The target was a HutD-family protein from Alphaproteobacteria, possibly a single domain of it. Its site combined strands with adjoining loops rich in glycine, proline and alanine.

Target sequence: MQVLRAALRVAAPWKNGGGVTREIAASPPGAGFDDFRWRVSMAEVRSDGPFSLFPEVDRILAVIEGRLALSVAGGGAFDLSPASPPAAFPGDAAATGRLLEGPVLDLNVMTRRGDVTGALERLEIHQPLVLRPFAGERVVVAASGPLLAVSGGPPISLARFDALLLEPGETATLEAARPATAYLAVFR

Starting minibinder, 67 residues: MKLKGYSIETLKKIARAYGMLIHKWDGIYYLILPNAGSLEYDPKDKEWKDKLADVVEKEVDEYDARQ

Predicted structure:
């Protein structure tokens, strides 16, 4: 189990100046855009515009703050907010975003098509939530505020936007002092 | 608010209402602060519970002052 601190992330400003991306985790470690199997990132989106194209990549996008109108060529239109489900779409389909309520903070999950299947779920934590053993890798992101993670050792305190990488077969119990939101990315 | 003299179970409830968690592992008590900071209290220190209560009391007082 690996703790991924938000404060240690490297900001990657977009070339057009419309946002900033921070990678949370990628597999294999140190992989670039041409050779990752999966990648989880958080982005601050400050302007309308097109999304980058990623050949043979599937994407899942969740909005943590703000509201985003996402249009995908040949596919769906999505009205994304912290209350809506994450949107799944092909990373090699043309996609554009419009900011409906100021800047957007999003969580982005990418998987190499045919190699890895991903899923992204918003967790509502009102009481201790057990993450049962799972055969693949998982990433948990603290989205609304601090979380406590318990896994057979000293408790792990997560500040907002800190994450946990769970290896196959690992388990943890998530707890919050007050109702909290987290995101769970699951990779097969 | 004076919190010395309460049971650990009552301190857990008060702490939670103010955005803190008290967790026990391997005989050690952990206080998780609202900023995600963590403090440890060892029951071998006879004053452990009073020290934990003092910190909870400070956080409660700071919270109430911001209201």
């Amino acid at each position: 189990m690996q703790v991924l601190r938000a404060a240690l992330r490297v900001a990657a400003p977009w070339k057009n100046g419309g946002g900033v991306t921070r990678e949370i985790a990628a597999s294999p470690p140190g992989a670039g855009f041409d050779d990752f199997r999966w990648r989880v990132s958080m982005a601050e989106v400050r302007s309308d515009g097109p999304f980058s194209l990623f050949p043979e990549v599937d994407r899942i996008l969740a909005v943590i703050e703000g509201r985003l109108a996402l249009s995908v060529a040949g596919g769906g239109a999505f009205d994304l907010s912290p209350a809506s489900p994450p949107a799944a779409f092909p990373g090699d389909a043309a996609a554009t975003g419009r900011l409906l309520e100021g800047p957007v903070l999003d969580l982005n999950v990418m998987t190499r098509r045919g190699d890895v299947t991903g899923a992204l779920e918003r967790l509502e934590i009102h009481q201790p939530l057990v993450l049962r053993p799972f055969a693949g890798e998982r990433v948990v992101v603290a989205a609304s505020g601090p979380l406590l993670a318990v896994s057979g050792g000293p408790p792990i305190s997560l500040a907002r936007f800190d994450a946990l990488l769970l290896e196959p077969g690992e388990t943890a119990t998530l707890e919050a002092a007050r109702p909290a939101t987290a995101y769970l990315a699951v990779f097969r | 608010m004076k919190l010395k003299g309460y049971s650990i179970e009552t301190l857990k409830k008060i702490a939670r209402a103010y955005g803190m968690l008290i967790h026990k592992w391997d005989g050690i008590y952990y206080l998780i602060l609202p900023n995600a900071g963590s403090l440890e209290y060892d029951p071998k220190d006879k004053e452990w519970k009073d020290k934990l209560a003092d910190v909870v009391e400070k956080e409660v007082d700071e919270y109430d002052a911001r209201q």

The target's strands contributed L148, V150, S157, L158 and E175; its loops supplied P146, G152 to P155, A159 and A176 to R178. All structures and binding outcomes here were computed predictions, never measured in an experiment. Each design introduced mutations into the reference, the best binder up to that point, and was compared with it.

## Design 1: R16->E and Y63->E

Following R16->E and Y63->E, the target was predicted to be bound far worse than by the reference. In the binder's first helix, R16 had formed a salt bridge with target E175 and hydrogen bonds to the backbone of A176 and A177. Y63, in the second helix, had grazed target R178. The variant had no reliable pose, and the mutations could not be judged separately.

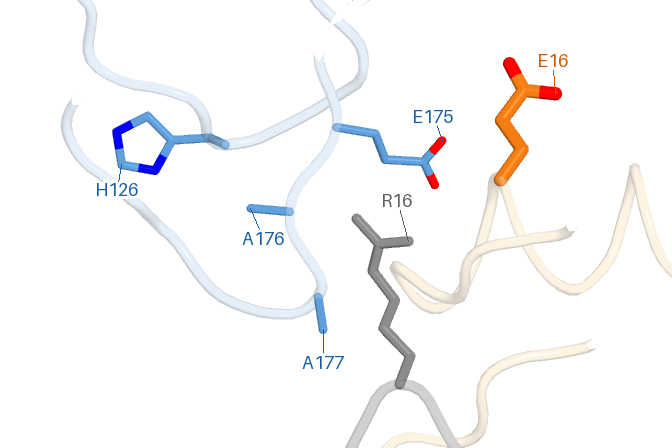
R16->E laid onto the reference pose, with the old side chain gray, the new one orange, and target H126, E175, A176 and A177 blue. The close-ups each come from a single predicted structure, whose polar contacts are dashed; a bond that most other predictions lack is treated as absent in the text.

## Design 2: Y6->A

With Y6->A in a binder loop, predicted binding went up. Neither residue made lasting contact with the target, so the interface offered no explanation. This design became the reference.

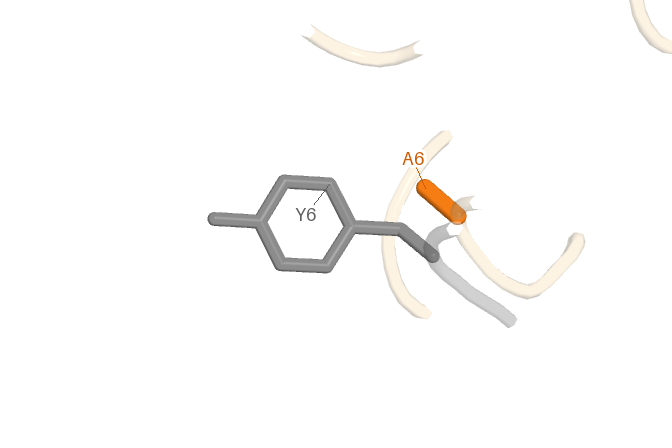
Y6->A, with no target residue near enough to draw.

## Design 3: W25->R

What W25->R produced was much weaker predicted binding. From the binder's first strand, W25 had lain against target G153 and P154 and hydrogen-bonded to the G153 backbone. Arginine yielded no dependable pose; a flexible, charged chain was probably a poor substitute for a flat ring against this loop.

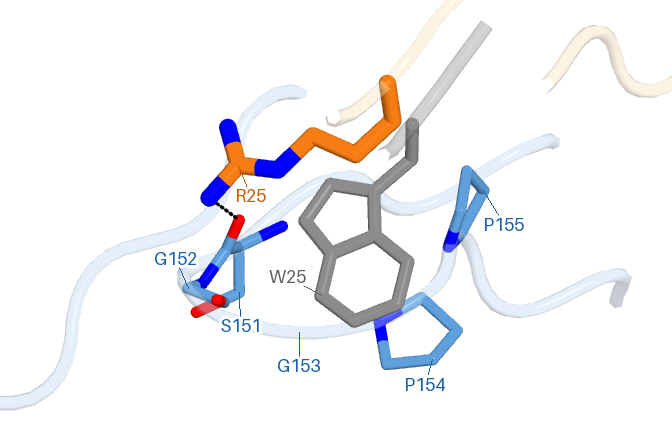
W25->R beside target S151 to P155.

## Design 4: W25->Y

Predicted binding under W25->Y was preserved. Tyrosine lost the hydrogen bond but covered target G152, G153 and P154, suggesting that an aromatic face mattered more than that bond. Glycine, lacking a side chain, lets a ring lie close to the backbone. The reference kept W25.

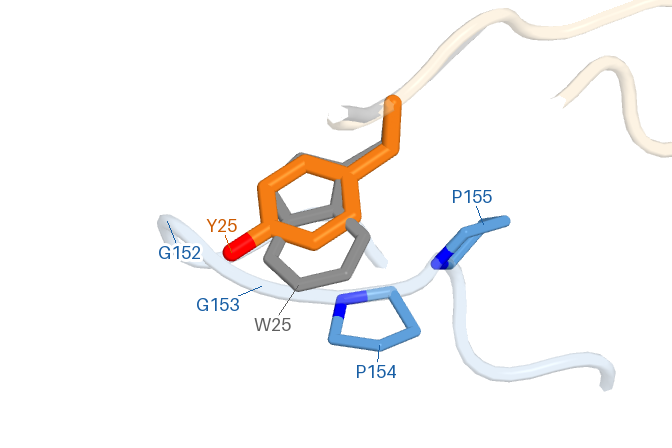
W25->Y beside target G152 to P155.

## Design 5: W25->V and A36->T

The expected effect of W25->V with A36->T was much weaker binding. Valine removed the ring, while threonine added bulk in the third strand, where A36 had touched target P146 and A159 and made a backbone hydrogen bond to S157. No trustworthy pose emerged, and either mutation could have been responsible.

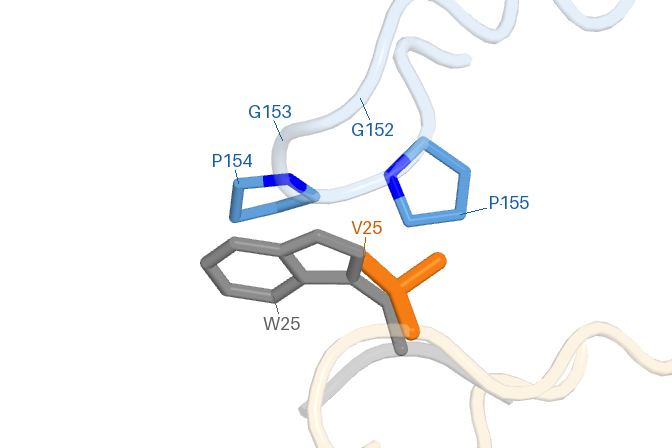
W25->V beside target G152 to P155.

## Design 6: R16->E

Following R16->E alone, modelled binding was far worse than the reference's. The salt bridge to target E175 and the hydrogen bond to A176 vanished, and glutamate only brushed A177 and R178. Placing an acid near E175 plausibly turned attraction into repulsion, and this mutation could by itself account for design 1.

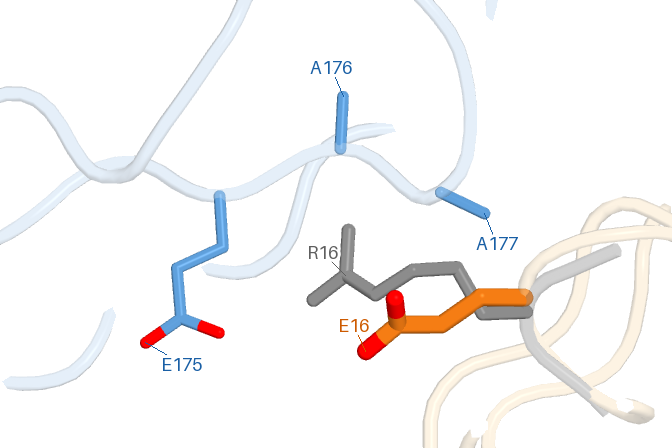
R16->E beside target E175, A176 and A177.

## Design 7: R16->Y and Y18->F

With R16->Y and Y18->F in the first helix, predicted binding fell sharply. Y16 still rested on target A177 but lacked arginine's bonds to E175 and A176. F18 skimmed target R178 as Y18 had. The lost polar contacts were the likelier cause, though neither mutation was tested alone.

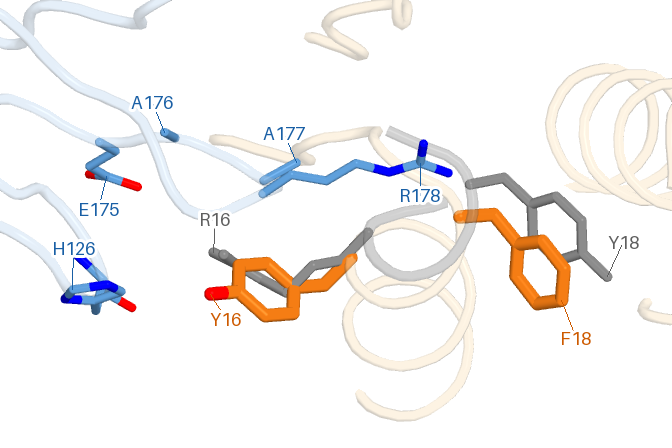
R16->Y and Y18->F with target H126 and E175 to R178.

## Design 8: P34->V

What P34->V produced was far weaker computed binding, with no reliable pose. This binder loop residue had only grazed target P146, too little to explain the loss. Proline restricts the backbone and may have shaped the loop leading to A36.

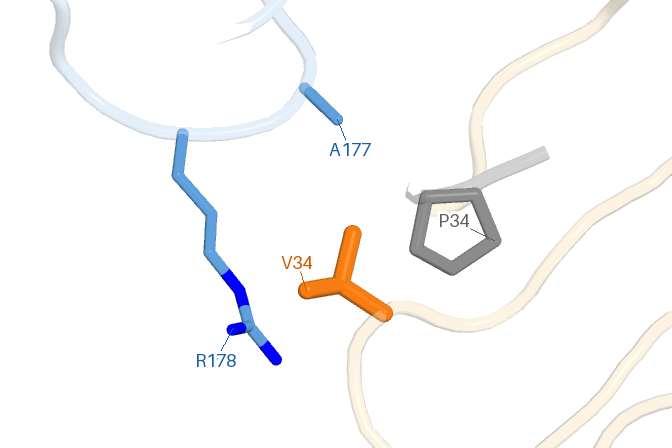
P34->V laid onto the reference pose, with target A177 and R178.

## Design 9: Y30->F

Modelled binding under Y30->F was essentially unchanged. Both rings reached from the binder's second strand to target P155. Aromatic faces pair well with proline, and the hydroxyl appeared dispensable. The reference retained Y30.

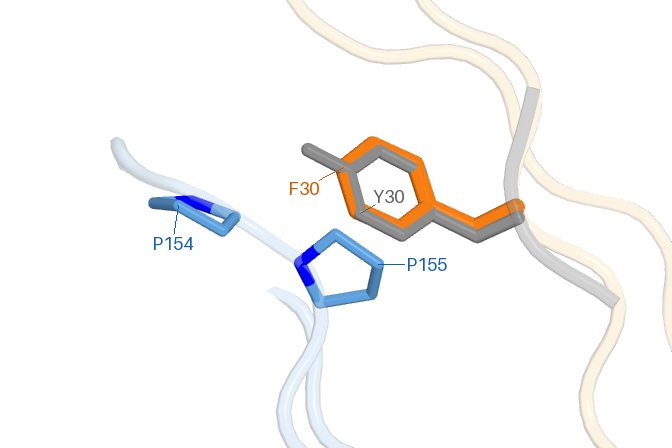
Y30->F beside target P154 and P155.

## Design 10: Y63->H

The predicted effect of Y63->H was weaker binding. Histidine, like tyrosine, made only glancing contact with target R178, so the contacts left the decline unexplained. The smaller, more polar ring may have packed less well within the binder.

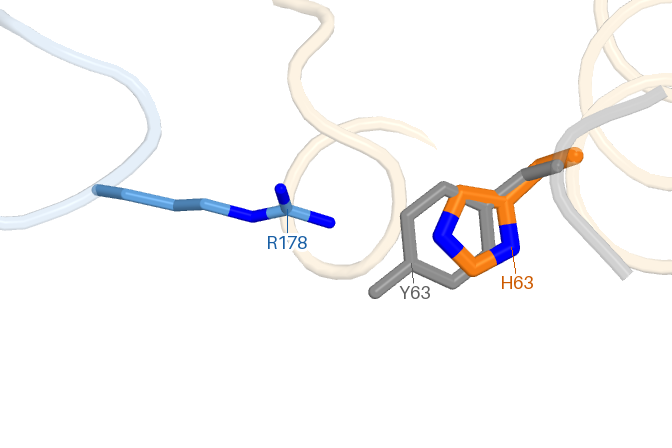
Y63->H beside target R178.

## Design 11: Y18->L

Following Y18->L, the target was expected to be bound less well than by the reference. Both residues lay at the fringe of target R178. With that contact unchanged, any role of the ring was perhaps in supporting the binder's own fold.

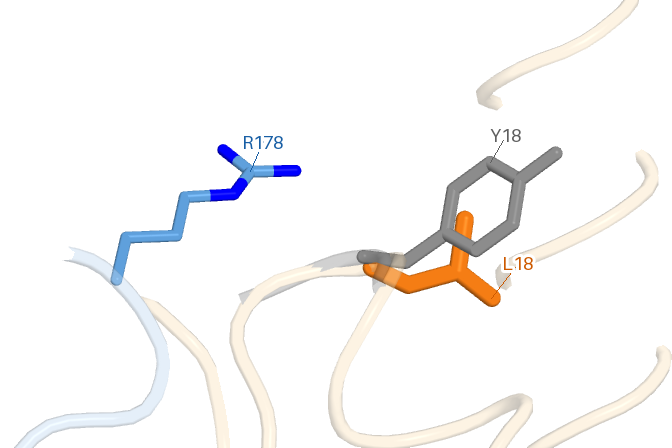
Y18->L beside target R178.

## Design 12: E59->Y

With E59->Y in the second helix, predicted binding stayed about level. Neither residue engaged the target steadily, so the added ring had no evident partner there. The mutation was not kept.

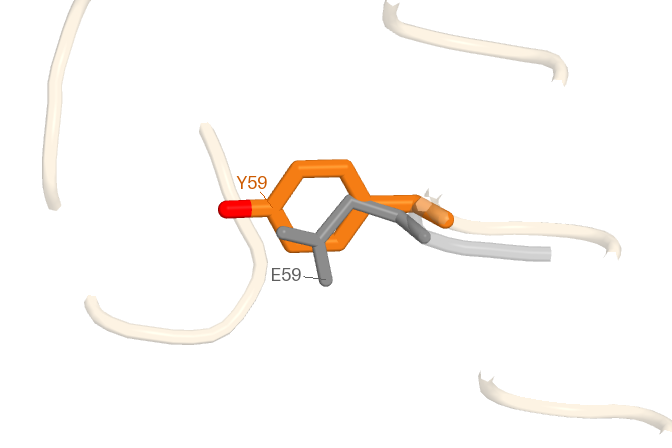
E59->Y, with no target residue within drawing range.

## Design 13: T10->E and K46->P

Together, T10->E and K46->P produced tighter predicted binding. Position 10 in the first helix and position 46 in a loop had no persistent target contact before or after. A stiffer loop or more negative charge might have helped, but neither mutation could be credited individually. Both entered the reference.

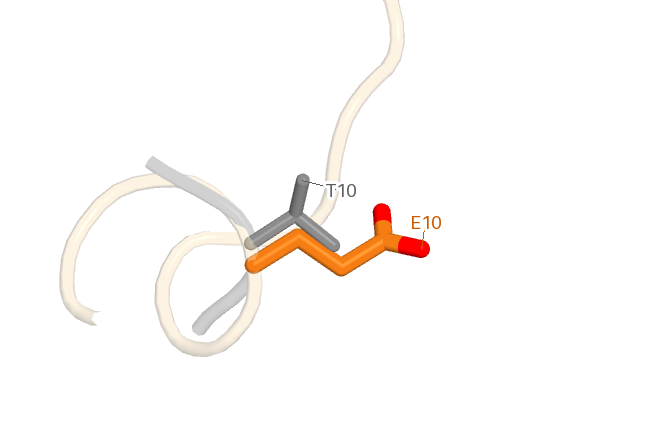
T10->E, with no target residue close enough to show.

## Design 14: S38->M

Computed binding under S38->M was improved. Serine in the third strand had made no steady target contact, whereas methionine reached P155, a target residue already touched by binder H23 and Y30. The longer, nonpolar chain probably extended this hydrophobic patch. The design became the reference.

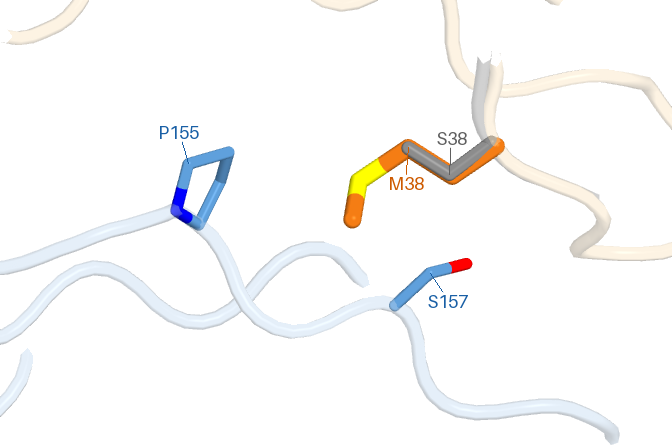
S38->M beside target P155 and S157.

## Design 15: W25->V

The expected effect of W25->V alone was much weaker binding. Valine touched target G153 and P155 but gave up P154 and the hydrogen bond. Binder H23 also lost its packing on P155, and I32 its packing on S157. Since tyrosine had sufficed, a large ring seemingly helped seat the neighboring side chains too.

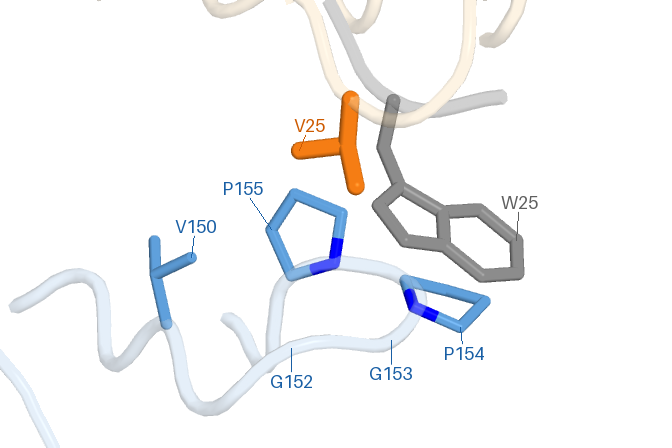
W25->V beside target V150 and G152 to P155.

## Design 16: A17->H and Y63->F

Following A17->H and Y63->F, the target was predicted to be bound about as well as by the reference. Position 17 in the first helix kept its hydrogen bond to target R178, made through the backbone and so available to either residue. F63 leaned more fully on R178 than tyrosine had, without a net gain. Neither mutation was retained.

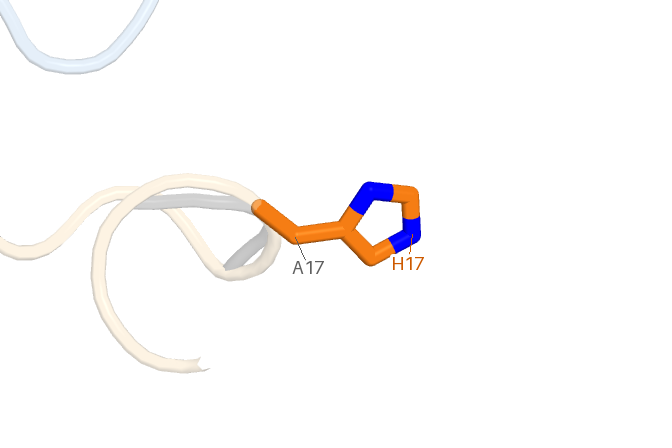
A17->H, with no target residue near enough to draw.

## Design 17: A17->R and L21->V

With A17->R and L21->V, modelled binding went down. The backbone bond from position 17 to target R178 survived. In the first strand, however, L21 had spanned target L148, E175, A176 and A177, and the shorter valine reached only A177. Lost packing was a plausible cause, though placing arginine near R178 could also have contributed.

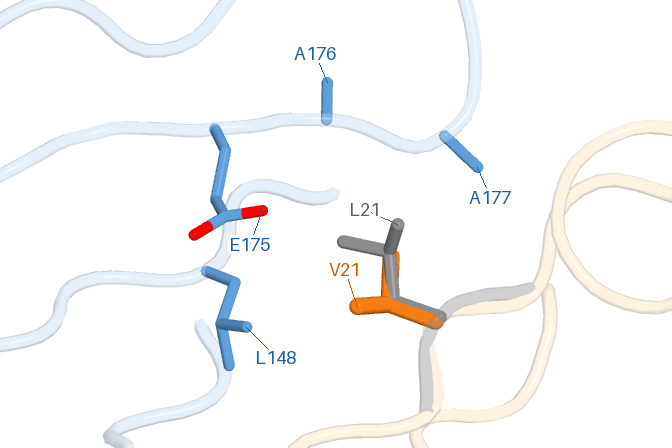
L21->V beside target L148, E175, A176 and A177.

## Design 18: K24->E

What K24->E produced was essentially unaltered predicted binding. Although it lay between binder H23 and W25, neither lysine nor glutamate held a target contact, consistent with the way side chains alternate between a strand's faces. The reference kept K24.

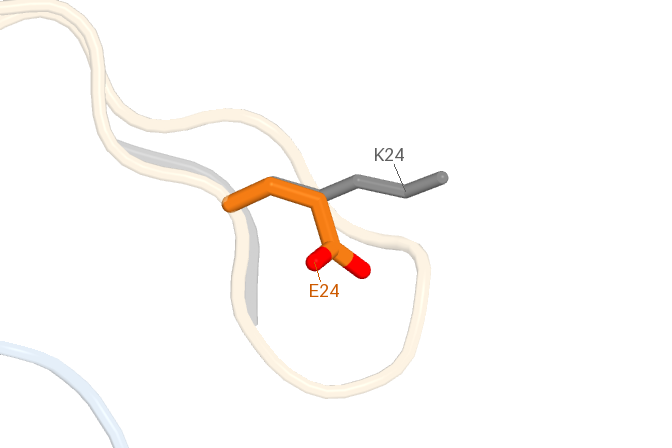
K24->E, with no target residue close enough to show.

## The resulting binder

The best binder overall was design 14, carrying Y6->A, T10->E, S38->M and K46->P. It was predicted to bind far better than the starting design, with a confidently modelled interface.

Final sequence: MKLKGASIEELKKIARAYGMLIHKWDGIYYLILPNAGMLEYDPKDPEWKDKLADVVEKEVDEYDARQ

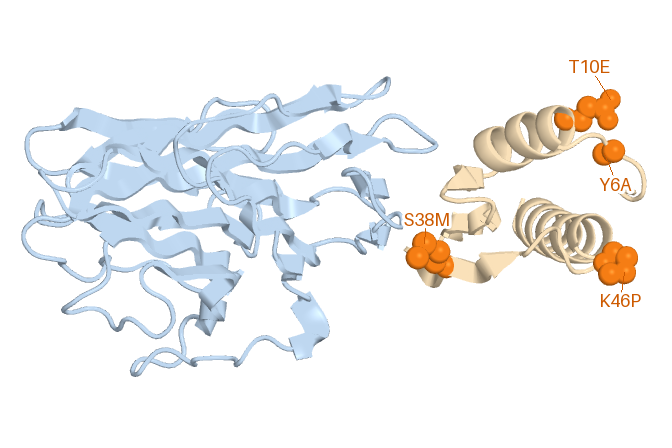
The final complex, with the target pale blue, the binder pale orange and side chains differing from the start as orange spheres.

The predictions favored a binder with arginine at 16 to pair with target E175 and the adjacent backbone, and a large aromatic at 25, tryptophan or tyrosine, against the glycine and proline loop. Around target P155, they favored tyrosine or phenylalanine at 30 and methionine at 38. Leucine at 21 appeared to provide useful reach to target L148, which binder H23 and I32 also contacted, though those two were never varied. Backbone hydrogen bonds from binder positions 17 and 36 to target R178 and S157 completed the interface.

The predictions disfavored glutamate at 16, arginine or valine at 25, valine at 34, leucine at 18 and histidine at 63. Tyrosine at 16, valine at 21 and threonine at 36 remained suspect, each having appeared only alongside another mutation. Away from the interface, the predictions favored alanine at 6 and the combination of E10 and P46, for reasons the contacts did not reveal.